User: A lone tryptophan sits in a loop near the start of this target, a transcriptional repressor from Methanomassiliicoccales. How does the binder meet it?

Target: MNGKATRWTKQLKVIVDTIYESTNPMTADEVYHHAKEKLPNISLGTVYRNLNKLLAEGLISETNNNGVSLFFRHPFPNSTFECSRCHRLTSIPLDLNVLEMSRKIGMKIEKYSLHVVGTCKECESKCT

Starting binder: GFEFVDYEELSPEEKQEDMRKMAEFILRKFEENGFEEYKEEFERLLAEKGFSTEDFAALEKGELDTKTYHEFLDAVFAIFDYFKEEQAAAQQ

Modelled complex:
Amino acid sequence: MNGKATRWTKQLKVIVDTIYESTNPMTADEVYHHAKEKLPNISLGTVYRNLNKLLAEGLISETNNNGVSLFFRHPFPNSTFECSRCHRLTSIPLDLNVLEMSRKIGMKIEKYSLHVVGTCKECESKCT
Amino acid sequence: GFEFVDYEELSPEEKQEDMRKMAEFILRKFEENGFEEYKEEFERLLAEKGFSTEDFAALEKGELDTKTYHEFLDAVFAIFDYFKEEQAAAQQ
């Protein structure tokens, strides 16, 4: 069965989306409570099963803080904006949905960075 | 890419492999958390929840039905959380 698409449950999709939409690492209990809002019958055991699968696939990471596991998406570099006129660089909080993109291109994305170039507000103001 | 299916749509072989990987995960977490000294208490608490070490053996073989599988995982991880609280209290 080489080349078969990876099969995901609907439970797995909800759990990975919960972690990827979070800006902070989450405990399994936090993931469970967020997932229950979409899947009222999900169990904590199912949450752990899916966290284990996501860890094995390399889609999330785990750290252990004093016996409590925290789960998080891979860290991504800050996105940057460069003004093409004054060349000032600024950090911007612009993220891509890596899981959605991976699905669209059929390849696992391990990391990305985003660099955008345009005209900053100050330079646009001078062109009135 | 990825295919999204209900758990019930997994083949018997896929379910068996999932259960076997979960058994390995539980053993790893048991060892990582230092729960060996709590083994007898774990077995008693598991029995209070209606399960036994025979259910873990069935998990290792991938032989639990879906309802029992999920209920068993709930029991195991509830006991793990209780033990983590006991370990934190004992360090005071």
């Amino acid at each position: 069965m080489n080349g078969k698409a990876t099969r995901w449950t609907k439970q797995l999709k909800v759990i990975v989306d919960t972690i990827y939409e979070s800006t902070n690492p989450m405990t399994a209990d936090e993931v469970y409570h967020h997932a229950k809002e979409k899947l009222p019958n999900i169990s904590l055991g199912t949450v752990y099963r899916n966290l284990n699968k996501l860890l094995a696939e390399g889609l999330i990471s785990e750290t252990n803080n004093n016996g409590v596991s925290l789960f998080f998406r891979h860290p991504f570099p800050n996105s940057t904006f460069e003004c093409s006129r004054c060349h000032r660089l600024t950090s911007i909080p612009l993220d891509l949905n890596v899981l959605e993109m991976s699905r669209k291109i059929g390849m696992k994305i391990e990391k990305y960075s985003l660099h955008v170039v345009g005209t900053c507000k100050e330079c646009e103001s001078k062109c009135t | 890419g990825f295919e999204f299916v209900d758990y019930e749509e997994l083949s018997p072989e896929e379910k068996q492999e999932d259960m076997r990987k979960m058994a390995e995960f539980i053993l790893r977490k048991f060892e990582e958390n230092g729960f060996e000294e709590y083994k007898e208490e774990f077995e008693r608490l598991l029995a209070e929840k209606g399960f036994s070490t025979e259910d873990f053996a069935a998990l290792e073989k991938g032989e639990l039905d879906t309802k029992t599988y999920h209920e068993f995982l709930d029991a195991v991880f509830a006991i793990f959380d209780y033990f983590k609280e006991e370990q934190a209290a004992a360090q005071q």

Advisor: The 92-residue minibinder lays its N-terminal loop alongside that tryptophan, W8, with F2 and F4 against the ring. From the binder's helix 1, D18 forms a salt bridge with the target's R49, while in helix 4, D74 hydrogen-bonds to the target's S43 and F77 rests on its Y48. All structures and changes in binding here are computed, with none measured. Each candidate is compared with the template, the best design so far.

User: What do the binder mutations F4Y, K21R, D74N and F77L do?

Advisor: Predicted affinity holds about level, so the template stays. Y4 still lies against the target's W8 and K13, and L77 against Y48, suggesting that similar side chains can serve. N74 keeps the hydrogen bond to the target's G45 backbone but loses S43. R21 gains a backbone hydrogen bond with the target's N52, yet brings positive charge near K53, so gains and losses may cancel.

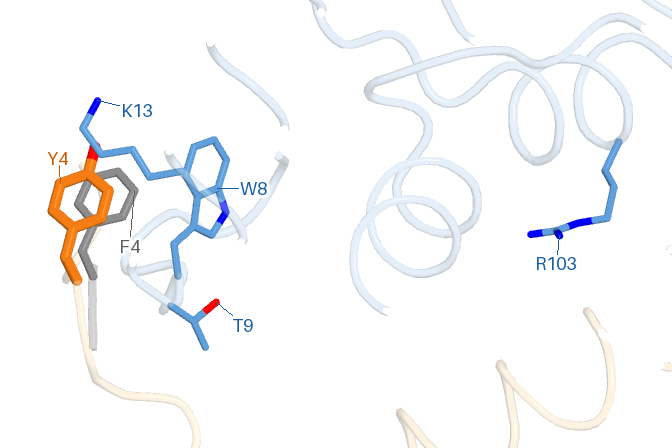
F4Y beside W8, T9 and K13, with the old side chain gray, the new one orange and target residues blue. Throughout, dashed lines are the polar contacts of just the one model drawn; a bond that most other predictions lack is treated as absent in the text.

User: How about F2Y, F4E, Y69M and F77Y?

Advisor: Predicted affinity falls, and no reliable pose emerges. The original rings all touch the target: F2 and F4 at W8, Y69 at R49, and F77 at Y48. A charged glutamate seems a poor substitute for a ring against tryptophan, though any of these mutations could contribute.

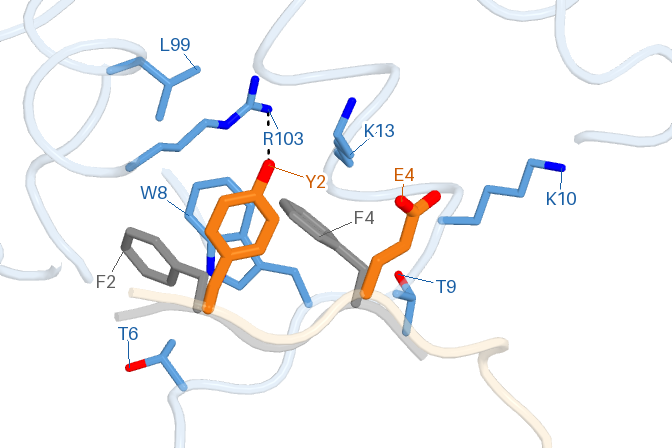
F2Y and F4E near the target's T6, W8 and K13.

User: And K29Q with Q87R?

Advisor: The pair is predicted to stabilize the complex and becomes the template. K29, in helix 1, gives up its salt bridge to the target's E62, and neither Q29 nor R87 in helix 4 makes a lasting contact here. The contacts leave the gain unexplained.

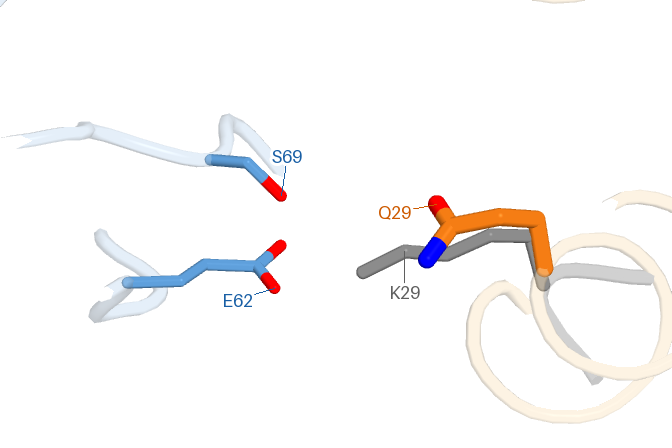
K29Q with the target's E62 and S69.

User: What happens with G1A and D74E?

Advisor: Predicted affinity falls sharply, with no dependable pose. In the template, G1 pairs backbones with the target's T6, and D74 hydrogen-bonds to S43 and the G45 backbone. Glutamate keeps the charge but may overshoot those partners; alanine could also restrict the binder's terminus.

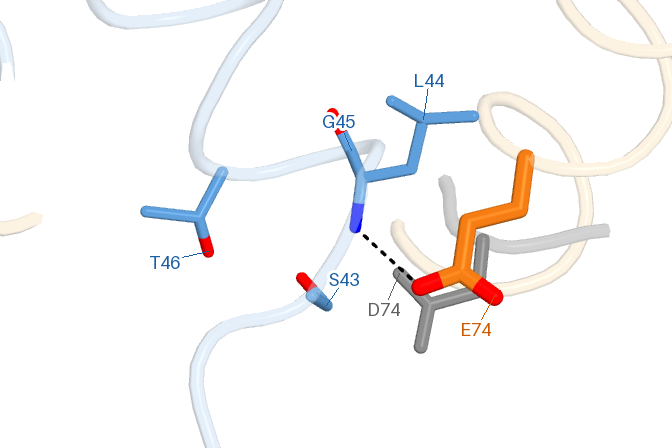
D74E beside the target's S43, L44, G45 and T46.

User: What about L73M and F77Y, both in helix 4?

Advisor: They are predicted to destabilize the complex. L73 sits against the target's G45 and R49, whereas M73 only grazes G45. Y77 still meets the target's Y48, so looser packing at 73 is a plausible cause, although the added hydroxyl cannot be cleared.

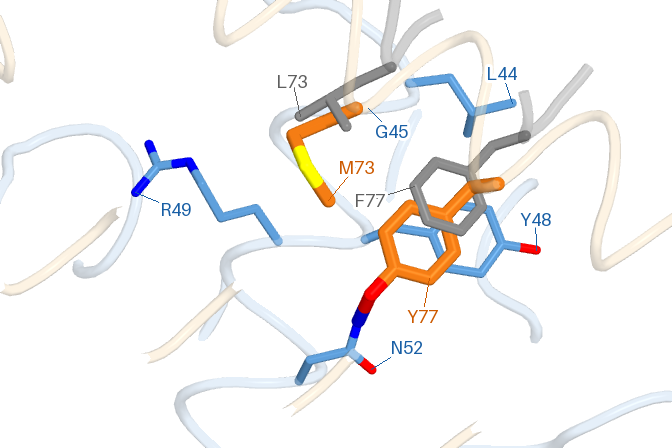
L73M and F77Y facing the target's G45, Y48 and R49.

User: Suppose the mutations are E3P, M22A, F25Y and D74S.

Advisor: Predicted affinity falls steeply, and the binder's placement becomes uncertain. Proline lacks the backbone NH that E3 can use in pairing with the target's T6 and W8. Alanine removes most of the side chain covering the target's R49 and N52, Y25 adds a hydroxyl near N52, and S74 may fall short of aspartate's partners.

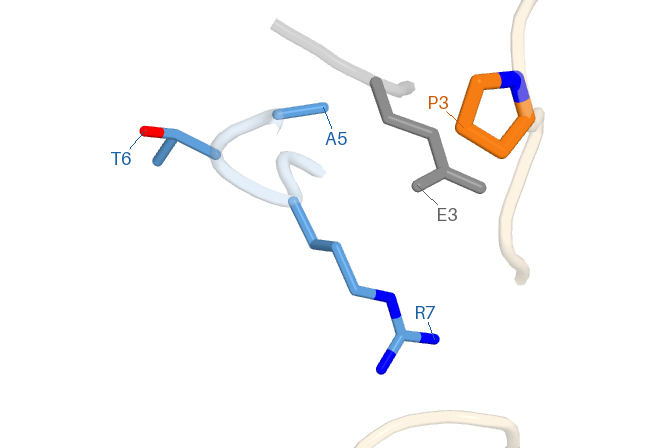
E3P, overlaid on the template's pose, by the target's A5, T6 and R7.

User: What comes of G1V, F4L, D6I and D81M?

Advisor: This candidate is predicted to destabilize the complex greatly and has no trustworthy pose. Methionine cannot reproduce D81's hydrogen bond to the target's Y48, and leucine offers W8 no aromatic face. G1 pairs with the target's T6, while D6 only brushes K10. Which loss matters is unresolved.

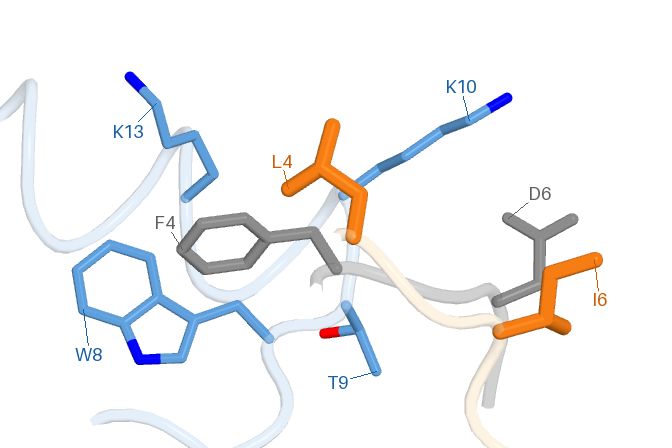
F4L and D6I near the target's W8, K10 and K13.

User: And E9Y, L73M and D81T?

Advisor: A large fall in affinity is predicted, without a settled pose. The loop residue E9 has a backbone hydrogen bond with the target's R7. M73 may again pack loosely, and threonine, though polar, may not reach the target's Y48 as D81 does.

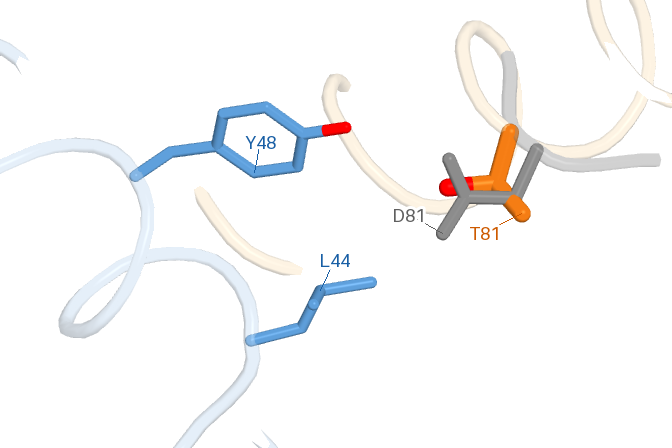
D81T next to the target's L44 and Y48.

User: How do G1L, F2S, F4W and D74S fare?

Advisor: They are predicted to destabilize the complex severely, leaving its arrangement in doubt. Serine removes F2's ring from the target's T6 and W8, while leucine and tryptophan add bulk to the same loop. S74 also puts the bonds to the target's S43 and G45 at risk.

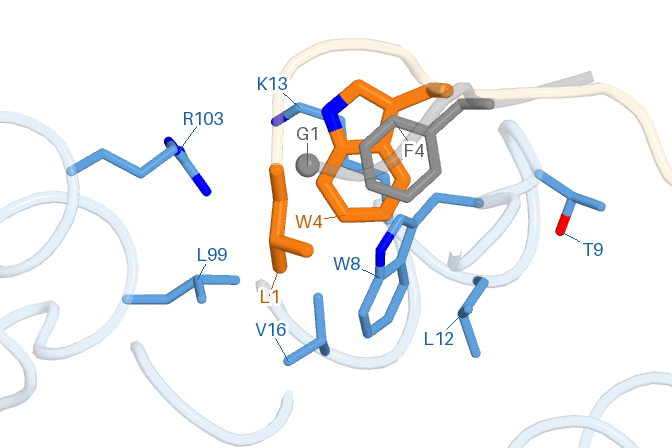
F4W and G1L with the target's W8, L12 and K13.

User: What if the binder takes D6E, L73R and D74Y?

Advisor: Predicted affinity falls a long way, and no convincing pose is found. Arginine would put positive charge where L73 touches the target's R49, and tyrosine may crowd the backbone at G45. D6E is conservative by comparison, at a position that only skims the target's K10.

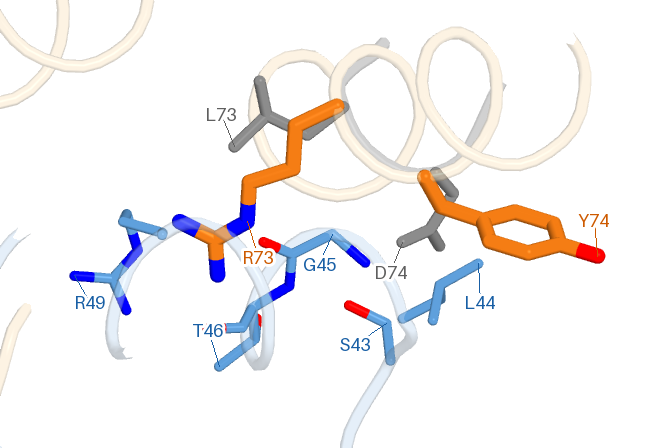
L73R and D74Y, overlaid on the template's pose, near the target's S43, G45 and R49.

User: What is the effect of F2E, E9K, L10I and D18F?

Advisor: Strong destabilization of the complex is predicted, with the pose unresolved. Phenylalanine cannot form D18's salt bridge to the target's R49, and K9 could repel R7. The candidate also strips F2's ring from the target's W8 and reshapes L10 where it touches T9.

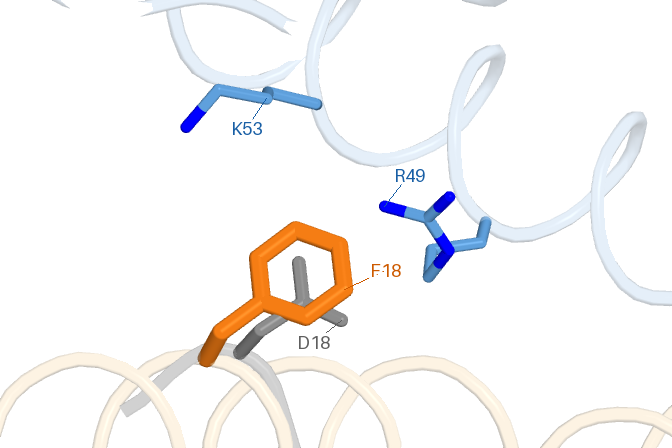
D18F, overlaid on the template's pose, with the target's R49 and K53.

User: How about F35L, A78E and A88K?

Advisor: Predicted affinity rises, and all three enter the template. Positions 35 and 88 make no persistent target contact, and E78, like the alanine, only grazes the target's L44. Elsewhere, F25 now packs against the target's Y48 and R28 forms a salt bridge with E62, although the binder's E32 also nears that acid. The benefit may be indirect, through how the helices sit.

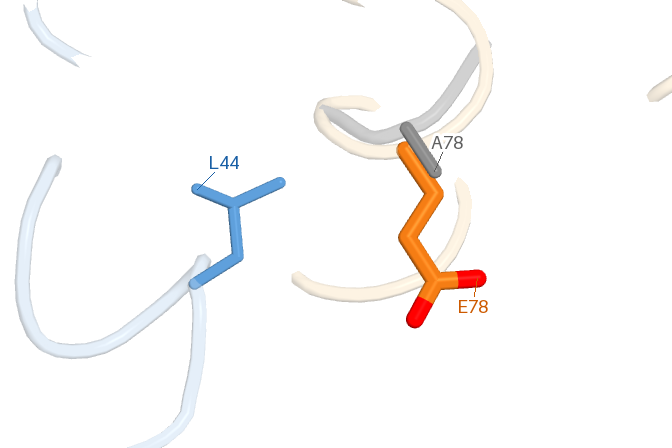
A78E near the target's L44.

User: And Q29M with F77M?

Advisor: Predicted affinity falls markedly, and the binder shifts position. Q29 by now hydrogen-bonds to the target's E62, whereas M29 just brushes the target's D29. M77 trades the target's Y48 for Y32 while retaining L44. Despite new contacts elsewhere, M22 leaves the target's R49 and N52, and F25 leaves N52. The amide, the ring or both may help hold the template's orientation.

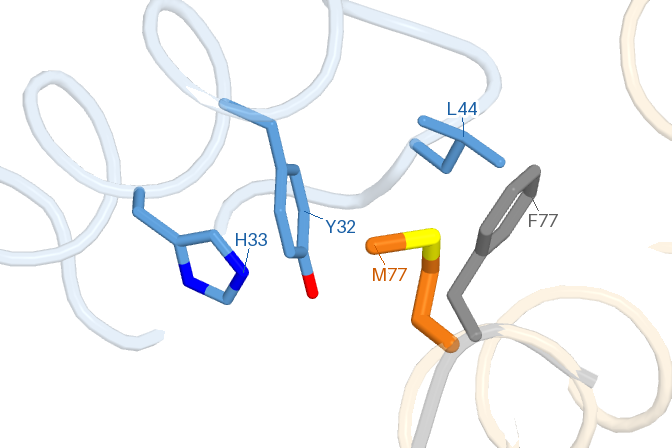
F77M, with the template overlaid on the new pose, by the target's Y32, H33 and L44.

User: What do F4T, K21L and F77Y give?

Advisor: They are predicted to destabilize the complex substantially, and no pose is well supported. In this template F4 and K21 only lightly touch the target's T9 and N52, respectively, while F77 packs against L44 and Y48. Tyrosine's hydroxyl may suit that patch poorly, but it is never tested alone.

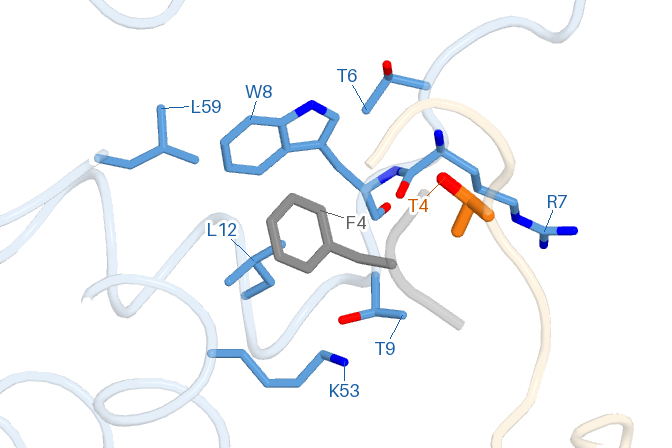
F4T, overlaid on the template's pose, near the target's W8, T9 and L12.

User: What about F30Y, A57I, H70K and F83L?

Advisor: This set is predicted to stabilize the complex and is carried forward. None of these positions steadily touches the target before or after, and F2 loses its packing on the target's T6. Altered packing within the binder is possible, but the contacts offer no explanation.

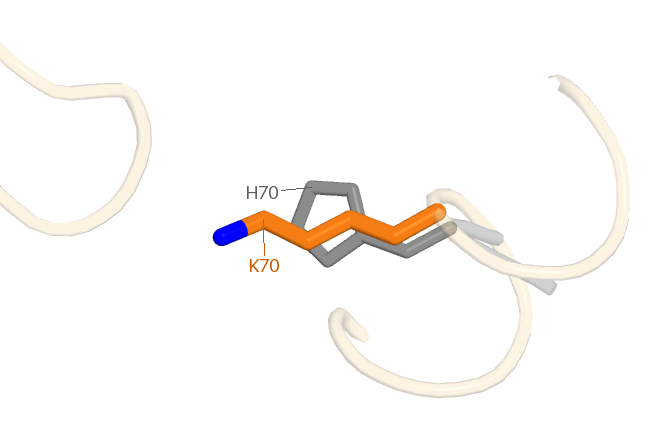
H70K, with no target residue near enough to be drawn.

User: And F4N, V5A and E9R?

Advisor: Predicted affinity falls heavily, with no credible pose. F4 now pairs backbones with the target's T9 and nestles among L12, K53, E57 and L59, a partly nonpolar surface that asparagine would probably cover poorly. V5 and E9 only graze the target's T9 and R7, respectively, though R9 could add repulsion.

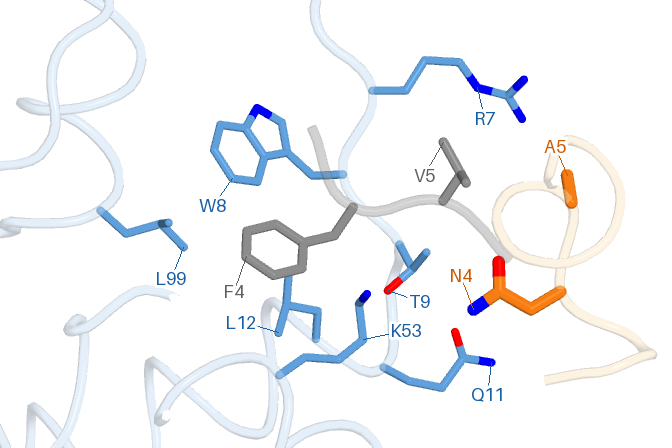
F4N and V5A, overlaid on the template's pose, near the target's T9, L12 and K53.

User: What happens with E3Q and E86Q?

Advisor: Predicted affinity rises, making this the template. Each mutation removes a negative charge while roughly preserving shape. Position 3 goes from brushing the target's A5 and R7 to brushing K53, and position 86 has no steady partner either way. Such faint contacts do not account for the gain.

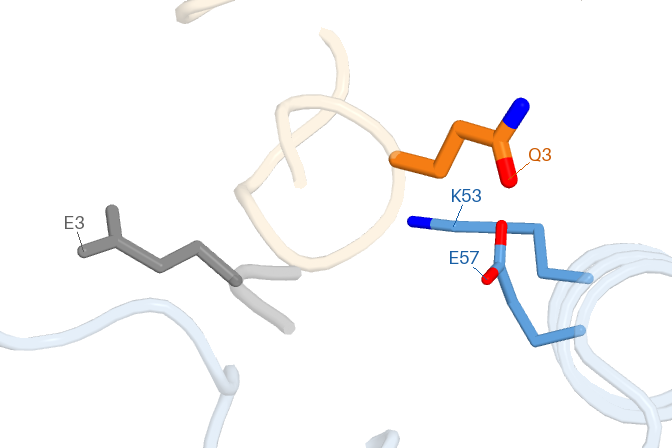
E3Q, with the previous template overlaid on the new pose, near the target's K53 and E57.

User: Which design comes out best, and what does this target want?

Advisor: That last candidate is best, with a confidently modelled interface and predicted affinity far above the start. It carries E3Q, K29Q, F30Y, F35L, A57I, H70K, A78E, F83L, E86Q, Q87R and A88K.

Final binder: GFQFVDYEELSPEEKQEDMRKMAEFILRQYEENGLEEYKEEFERLLAEKGFSTEDFIALEKGELDTKTYKEFLDAVFEIFDYLKEQRKAAQQ

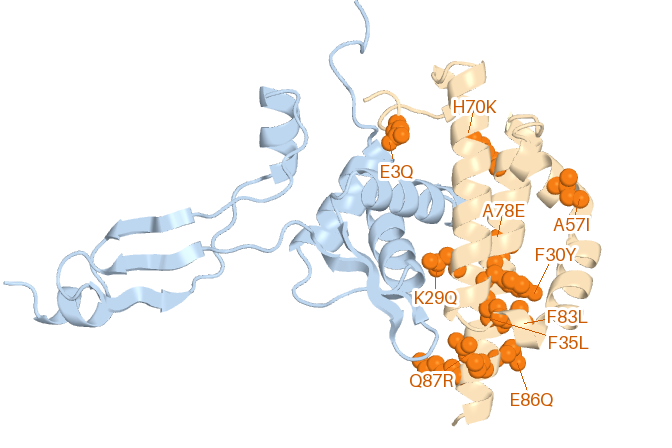
The whole final complex, with the target pale blue, the binder pale orange and side chains that differ from the start as orange spheres.

The predictions favor a nonpolar core around the target's helical residues L44, Y48, R49 and N52, supplied by the binder's Y7, M22, F25 and F77. Aspartates frame it: D18 for the target's R49, D74 for S43 and the G45 backbone, and D81 for Y48. Position 4 suits an aromatic ring, which ends up against the target's L12 and E57 instead of W8. Toward the target's E62, G67 and S69, the favored side chains are polar or positive, as in R28, Q29, N33 and R87.

Y4, N74 and L77 are tolerated together early on. The predictions otherwise argue against small or polar nonaromatic residues at 4, resizing 74, replacing L73, D18 or D81, and tyrosine or methionine at 77. Mutations always come in groups, so these cautions are inferences. Every predicted gain leaves the core residues intact and changes positions at the rim or away from the target.